Shaping a minibinder against a phage associated protein

The target is a phage associated protein, or possibly one domain of it, with this sequence: MSAYAPSKALGSDDSSGFEFAQEMLCGDPTYAVNFDRIQYHPQKGYIIFEYLRCHESQTVTPYTSHPNRYFHKNRRKFEALYRIAQDLQATLYLVNYAAAGTPHADEILLMRVQSVNAEAEAPVQTEDFRTNRAAFSRWFRNLNAACA

The binder is a helical miniprotein of 93 residues that starts as: GESFVEDLRSIMKSYDVGKELEATLEEWLKMLAESRKKGGTASDFAKYLAKKEKDDDDDDDDEESELLKQFIRQLKFMAEYDPSDESAVERLQ

Here is the predicted structure of the unmutated complex.
Amino acid sequence: MSAYAPSKALGSDDSSGFEFAQEMLCGDPTYAVNFDRIQYHPQKGYIIFEYLRCHESQTVTPYTSHPNRYFHKNRRKFEALYRIAQDLQATLYLVNYAAAGTPHADEILLMRVQSVNAEAEAPVQTEDFRTNRAAFSRWFRNLNAACA
Amino acid sequence: GESFVEDLRSIMKSYDVGKELEATLEEWLKMLAESRKKGGTASDFAKYLAKKEKDDDDDDDDEESELLKQFIRQLKFMAEYDPSDESAVERLQ
């Protein structure tokens, strides 16, 4: 059993920090980039996750909606995530998923980012792993426990 | 079937496996299931298959060779953080 207490439960925070930031911007655009999860693995170092939701109204699915399809609309996000991953020597995972109860809910694409180069034909180079909810949950829980 | 093997079967079939290779994929899945019943790990099976691929004189770019490489990659990935998989733990060090 880990000597460290668990982190604060997911979803226990309110949204007031985002609302405060919106108020302080006074209608100005934000140039900040967020990421969804960071954790520390004792041998692998920092691990960063960015979740990429595939909406059911789209013709693509989590398996087919690689970030290169829309990179230029989200260039700031991918470049910032990659920059911080390089600075931290972190592993950066992008995760395509669809909402539970929708037709492609069992499609998950796990992408380990190898590089981001806006000038390349495929700006986001990834090592891709198709998975499903049961297998991804098992992998995710194993990783989470290793970070305890 | 075992949930690990059933998940892997579903995942591999998502890669649009050609009809001619379906029997080959099922053979690998059956061998994996048998190995796991005897206490073998996913990492050990991946090593076995990787050695078999290296000893084969076949063209590395054919469809079966590419399917095997993907199968091995999936096995290694699924085992990566599994504390019960001794070979995966050794690779992390």

The site on the target spans several strands, including H41, K44, Y93 and the stretch from E127 to T131, and a helix bearing A135, R138, W139, N142 and L143. The binder faces it mainly with helices 1 and 4 and the loop after helix 4. All structures and binding outcomes here are computed, and none has been checked by experiment. Each mutant is made from the baseline, the best design so far, and compared with it. Mutations always refer to the binder.

What does S3V/M78R do to the starting design? This mutant is expected to be a much weaker binder, and it has no reliable modelled pose. S3 in helix 1 and M78 in helix 4 only graze the target's R138. An arginine placed near R138 could repel it, but the valine may also contribute.

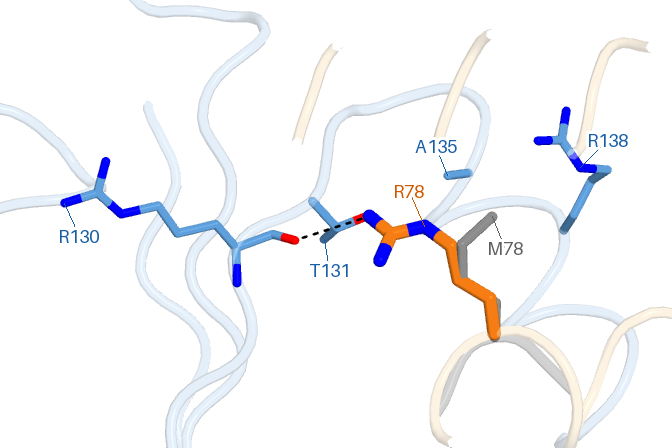
M78R near target R130, T131, A135 and R138, with the old side chain gray, the new one orange and target residues blue. Each close-up shows one of several predicted models, with close polar atoms joined by dashes; some don't hold up in repeat predictions, and the text doesn't count them.

How does Y15D/F77L fare? It is expected to reduce affinity sharply, leaving the binder's placement uncertain. In the baseline, Y15 of helix 1 lies against the target's R130 and hydrogen bonds to its backbone, while F77 of helix 4 rests on the target's L110, F129 and W139. Aspartate is probably too short to stand in for tyrosine, and leucine may fit the hydrophobic patch less well.

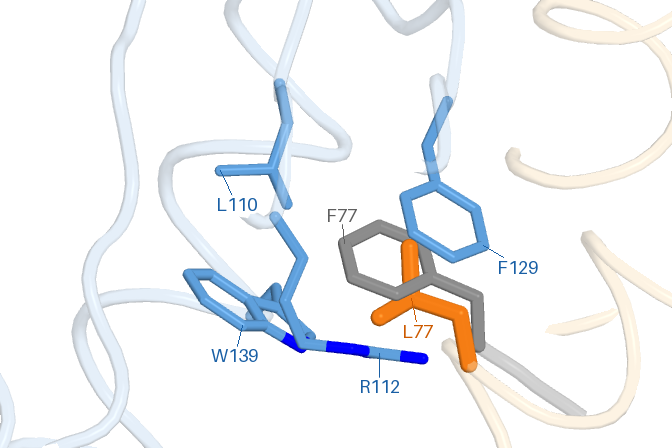
F77L with target L110, R112, F129 and W139.

What happens with I11E/S14H, both in helix 1? A much weaker binder is expected, with no dependable complex to inspect. I11 ordinarily sits against the target's R130 and T131, and S14 contacts Y63 while its backbone hydrogen bonds to R130. Adding charge at the first position and bulk at the second could each unsettle this close approach.

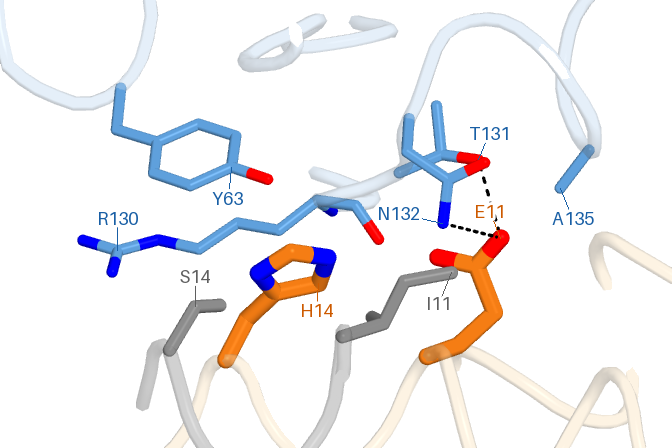
I11E and S14H with target Y63, R130, T131, N132 and A135.

And Q74H/F77M, both in helix 4? This pair is expected to enhance affinity. Where Q74 only brushes the target's F129 and R130, H74 settles against both. M77 keeps the contacts with L110, F129 and W139 and adds a hydrogen bond from its own backbone to W139. Elsewhere, the binder's Y81 gains contact with target I47, and its I11 loses contact with R130. A flat ring beside a flexible hydrophobic chain may seat the helix better, though neither mutation can take the credit alone. Both are carried into the new baseline.

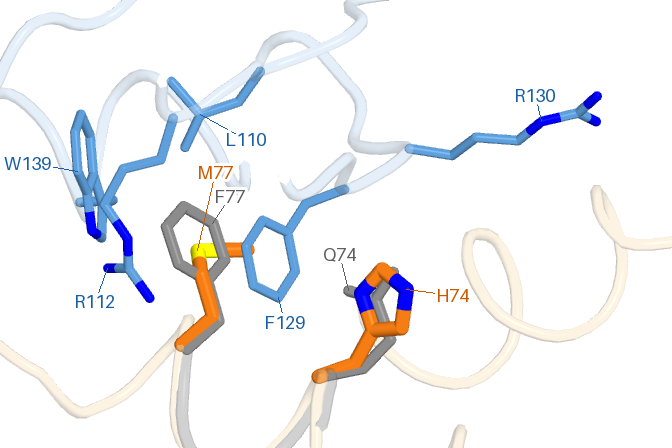
Q74H and F77M with target L110, R112, F129, R130 and W139.

Where does I11E/E80D lead? Affinity is expected to fall steeply, and no convincing pose emerges. The baseline's I11 contacts the target's T131, and E80 in helix 4 forms salt bridges with K44 and R112. Aspartate keeps the charge but shortens the reach. I11E has now appeared with different partners in poor mutants, which suggests that this spot dislikes an acid.

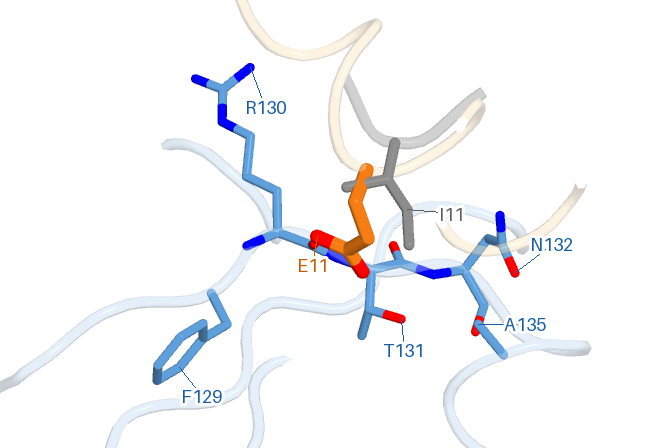
I11E, laid onto the baseline's pose, with target F129, R130, T131, N132 and A135.

What about I11V/M77F? This mutant is expected to be a weaker binder. V11 still meets the target's T131, and the restored F77 covers L110, F129 and W139, but the backbone hydrogen bond to W139 disappears. That bond therefore seems to depend on methionine, since H74 is still present. The smaller valine may also account for some of the loss.

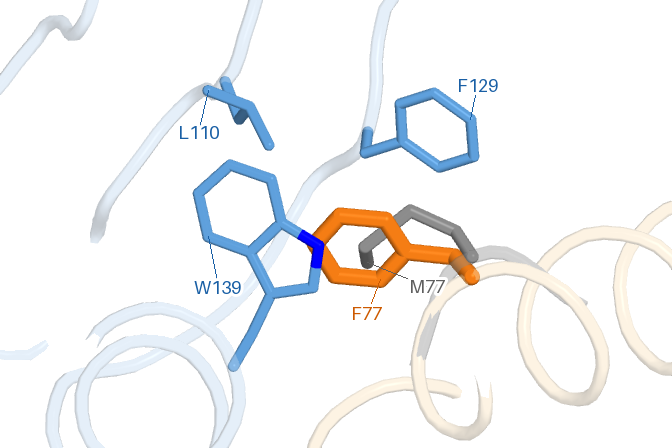
M77F with target L110, F129 and W139.

How do the conservative mutations F4Y/I11V turn out? They are expected to reduce affinity greatly. In helix 1, position 4 trades a glancing contact with the target's R138 for one with N142, and V11 stays against T131. These small shifts do not explain so large a drop, although both mutants carrying I11V fall below the baseline.

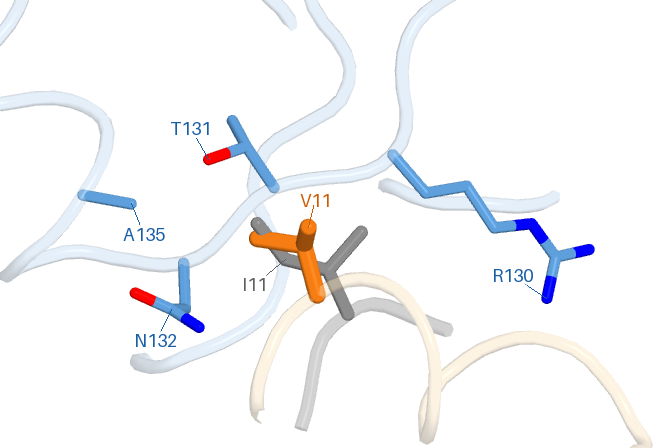
I11V with target R130, T131, N132 and A135.

What is the effect of D7E/Y81Q? The result is expected to be a far weaker binder, one that cannot be placed with confidence. D7 in helix 1 touches the target's A135 and forms a salt bridge with R138. Y81, in the loop after helix 4, nestles among the target's H41, K44, I47, W139, N142 and L143 and hydrogen bonds to Y93. Glutamine lacks the ring that fills this pocket, and the longer glutamate may misplace the charge at position 7.

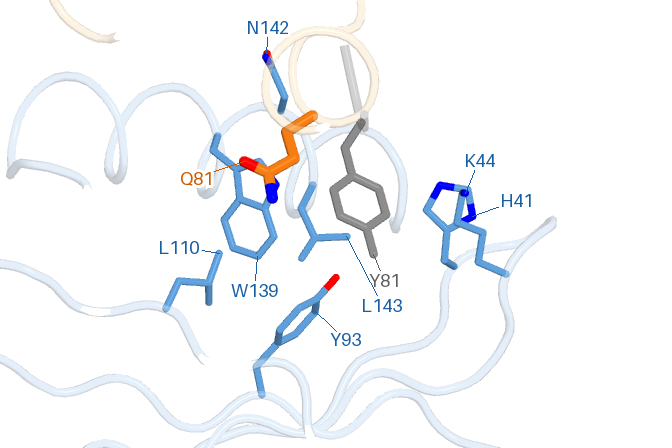
Y81Q, laid onto the baseline's pose, with target H41, K44, Y93, L110, W139, N142 and L143.

What comes of S10H/E80Y? Affinity is expected to stay about the same. H10 in helix 1, like the serine, only skims the target's N132. Y80 gives up the salt bridges but leans on K44 and hydrogen bonds to it through its own backbone, while the binder's I11 regains contact with R130. These contacts may offset the lost charge pairing, so an acid at position 80 appears replaceable. The baseline is unchanged.

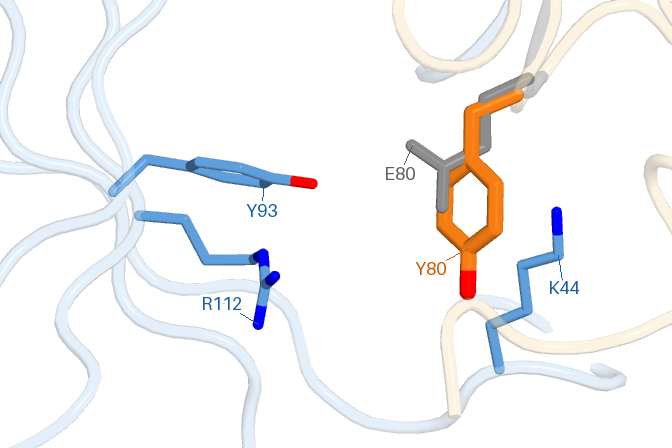
E80Y with target K44, Y93 and R112.

How does Y15H/Y81R compare? A large reduction in affinity is expected, and the binding mode becomes unclear. Histidine is shorter than Y15 and may not reach the backbone of the target's R130. Arginine at position 81 would bring positive charge into a partly hydrophobic pocket bordered by the target's K44. Either could explain the result.

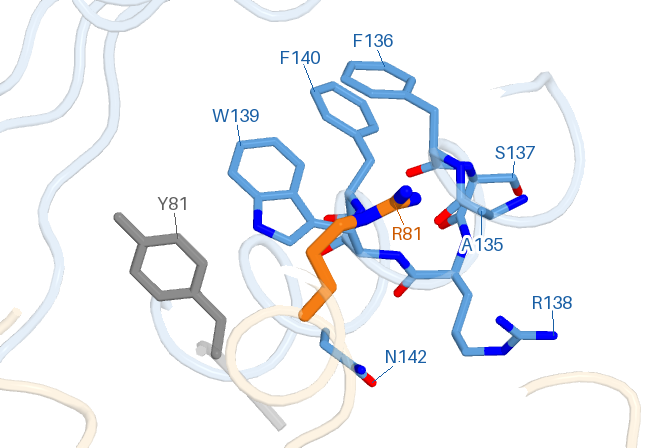
Y81R, laid onto the baseline's pose, with the target's helix from A135 to F140, and N142.

What does F4V/E80D bring? This mutant is expected to be a much weaker binder. V4 loses the faint contact that F4 has with the target's R138. D80 forms neither salt bridge and hardly reaches K44, suggesting that the right charge is of little use on too short a side chain. Removing the ring at position 4 might also disturb the binder's own structure.

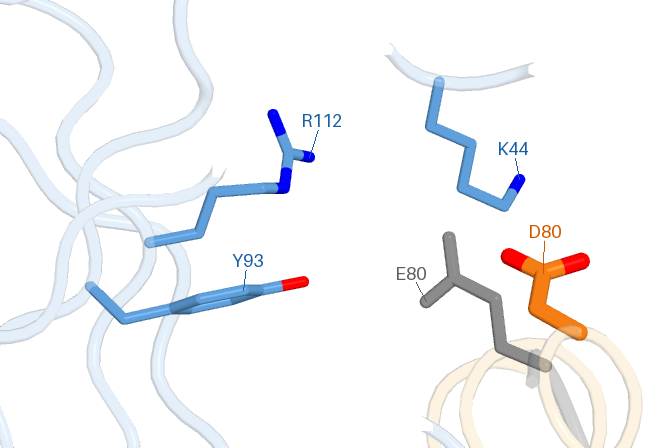
E80D with target K44, Y93 and R112.

And S14R/Y81A? The pair is expected to reduce affinity severely, with no trustworthy pose remaining. Alanine would leave the Y81 pocket largely empty and remove the hydrogen bond to the target's Y93. Arginine at position 14 adds bulk and positive charge beside the target's Y63 and R130. Every replacement of Y81 tried fares badly, though each comes with another mutation.

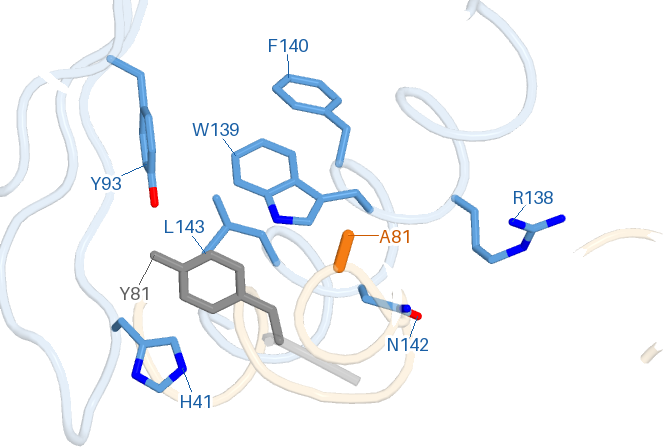
Y81A, laid onto the baseline's pose, with target H41, Y93, R138, W139, F140, N142 and L143.

What follows from S14Q/E80Q? A weaker binder is expected. Q14 hydrogen bonds to the target's Y63, but the backbone bond from position 14 to R130 is lost, as is the bond from the binder's Y15 to the R130 backbone. Q80 exchanges the salt bridges for contact and a backbone hydrogen bond with K44, plus a hydrogen bond to Y93. The binder's P83 also meets target N142. Because Y80 manages without the salt bridges, the loosened hold on R130 is the likelier cause.

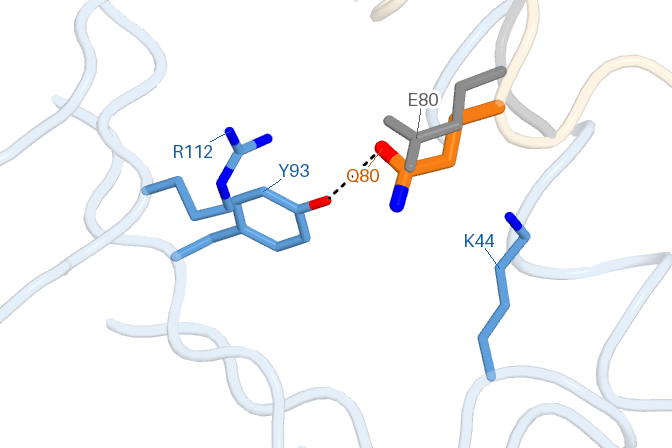
E80Q with target K44, Y93 and R112.

How does S3P/D58E perform? This mutant is expected to be a stronger binder. P3 rests against the target's R138, which serine only grazes. Proline is often comfortable in the first turn of a helix, and its ring offers a nonpolar surface to the arginine's long side chain. Position 58, in a loop, has no lasting contact with the target before or after, so the contacts point to S3P without isolating it. Both mutations join the baseline.

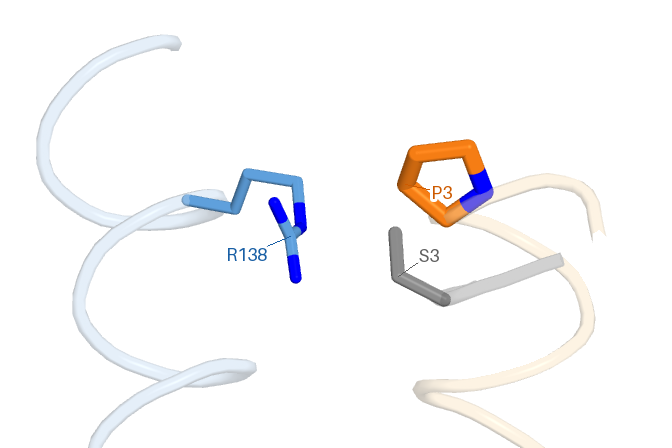
S3P with target R138.

What happens with L29A/E90A? It is expected to reduce affinity drastically, and the complex is no longer modelled reliably. Neither L29 in helix 2 nor E90 in helix 5 holds any steady contact with the target, so the interface offers no explanation. Trimming the leucine may weaken the binder's own core.

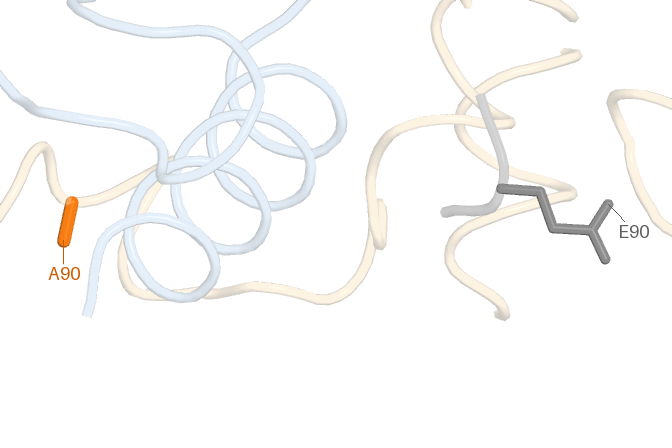
E90A, laid onto the baseline's pose, with no target residue close enough to draw.

What about H74W/D82Y? These mutations are expected to reduce affinity. W74 keeps the contacts with the target's F129 and R130, adds T131 and hydrogen bonds to the R130 backbone. Y82, in the loop, lies against R138 and W139, where aspartate only brushes N142. Meanwhile the binder's M77 gains contact with Y93 but loses its backbone hydrogen bond to W139. The larger rings may nudge helix 4 out of position, a reminder that more contact need not improve the fit.

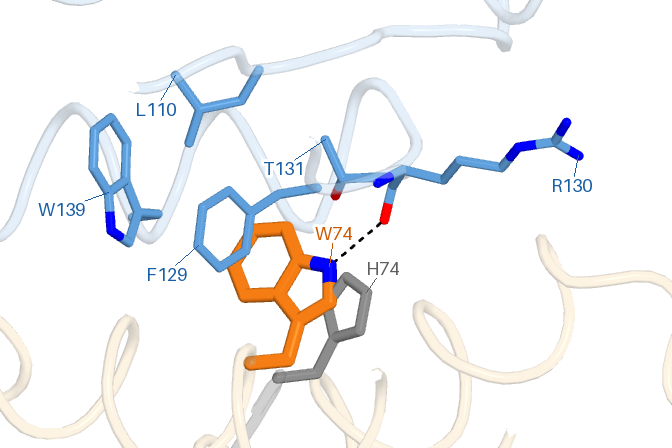
H74W with target L110, F129, R130, T131 and W139.

The best design overall carries S3P/D58E/Q74H/F77M and is expected to be a stronger binder than the start, with a confidently modelled interface. Its sequence is: GEPFVEDLRSIMKSYDVGKELEATLEEWLKMLAESRKKGGTASDFAKYLAKKEKDDDEDDDDEESELLKQFIRHLKMMAEYDPSDESAVERLQ

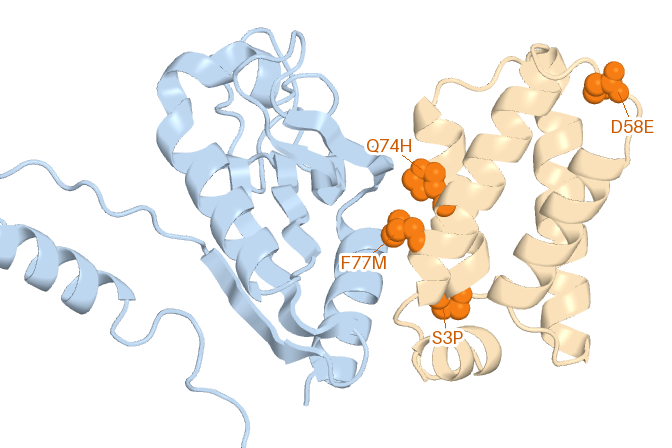
The final complex, with the target pale blue, the binder pale orange and side chains that differ from the start as orange spheres.

What, then, does this target want from a binder? Along helix 1, the predictions favor a proline at position 3 and an aspartate at 7 against the target's R138, an isoleucine at 11 over T131 and A135, and a small serine at 14 with a tyrosine at 15 to hold R130 through hydrogen bonds. In helix 4, they favor a moderately sized ring at 74 against F129 and R130, with a flexible methionine at 77 against F129 and W139. The binder's R73 also pairs with target E127, though it is never varied. Position 80 appears to need enough length to reach K44, as glutamate or tyrosine provides, and position 81 a tyrosine that fills the pocket and bonds to Y93.

The predictions disfavor an acid or a smaller side chain at 11, bulk at 14, aspartate at 80, large aromatics at 74 and 82 together, and replacement of either interface tyrosine. They also counsel care with F4 and L29, despite their having little or no contact with the target. Since every mutant changes a pair of positions, each of these preferences remains an inference.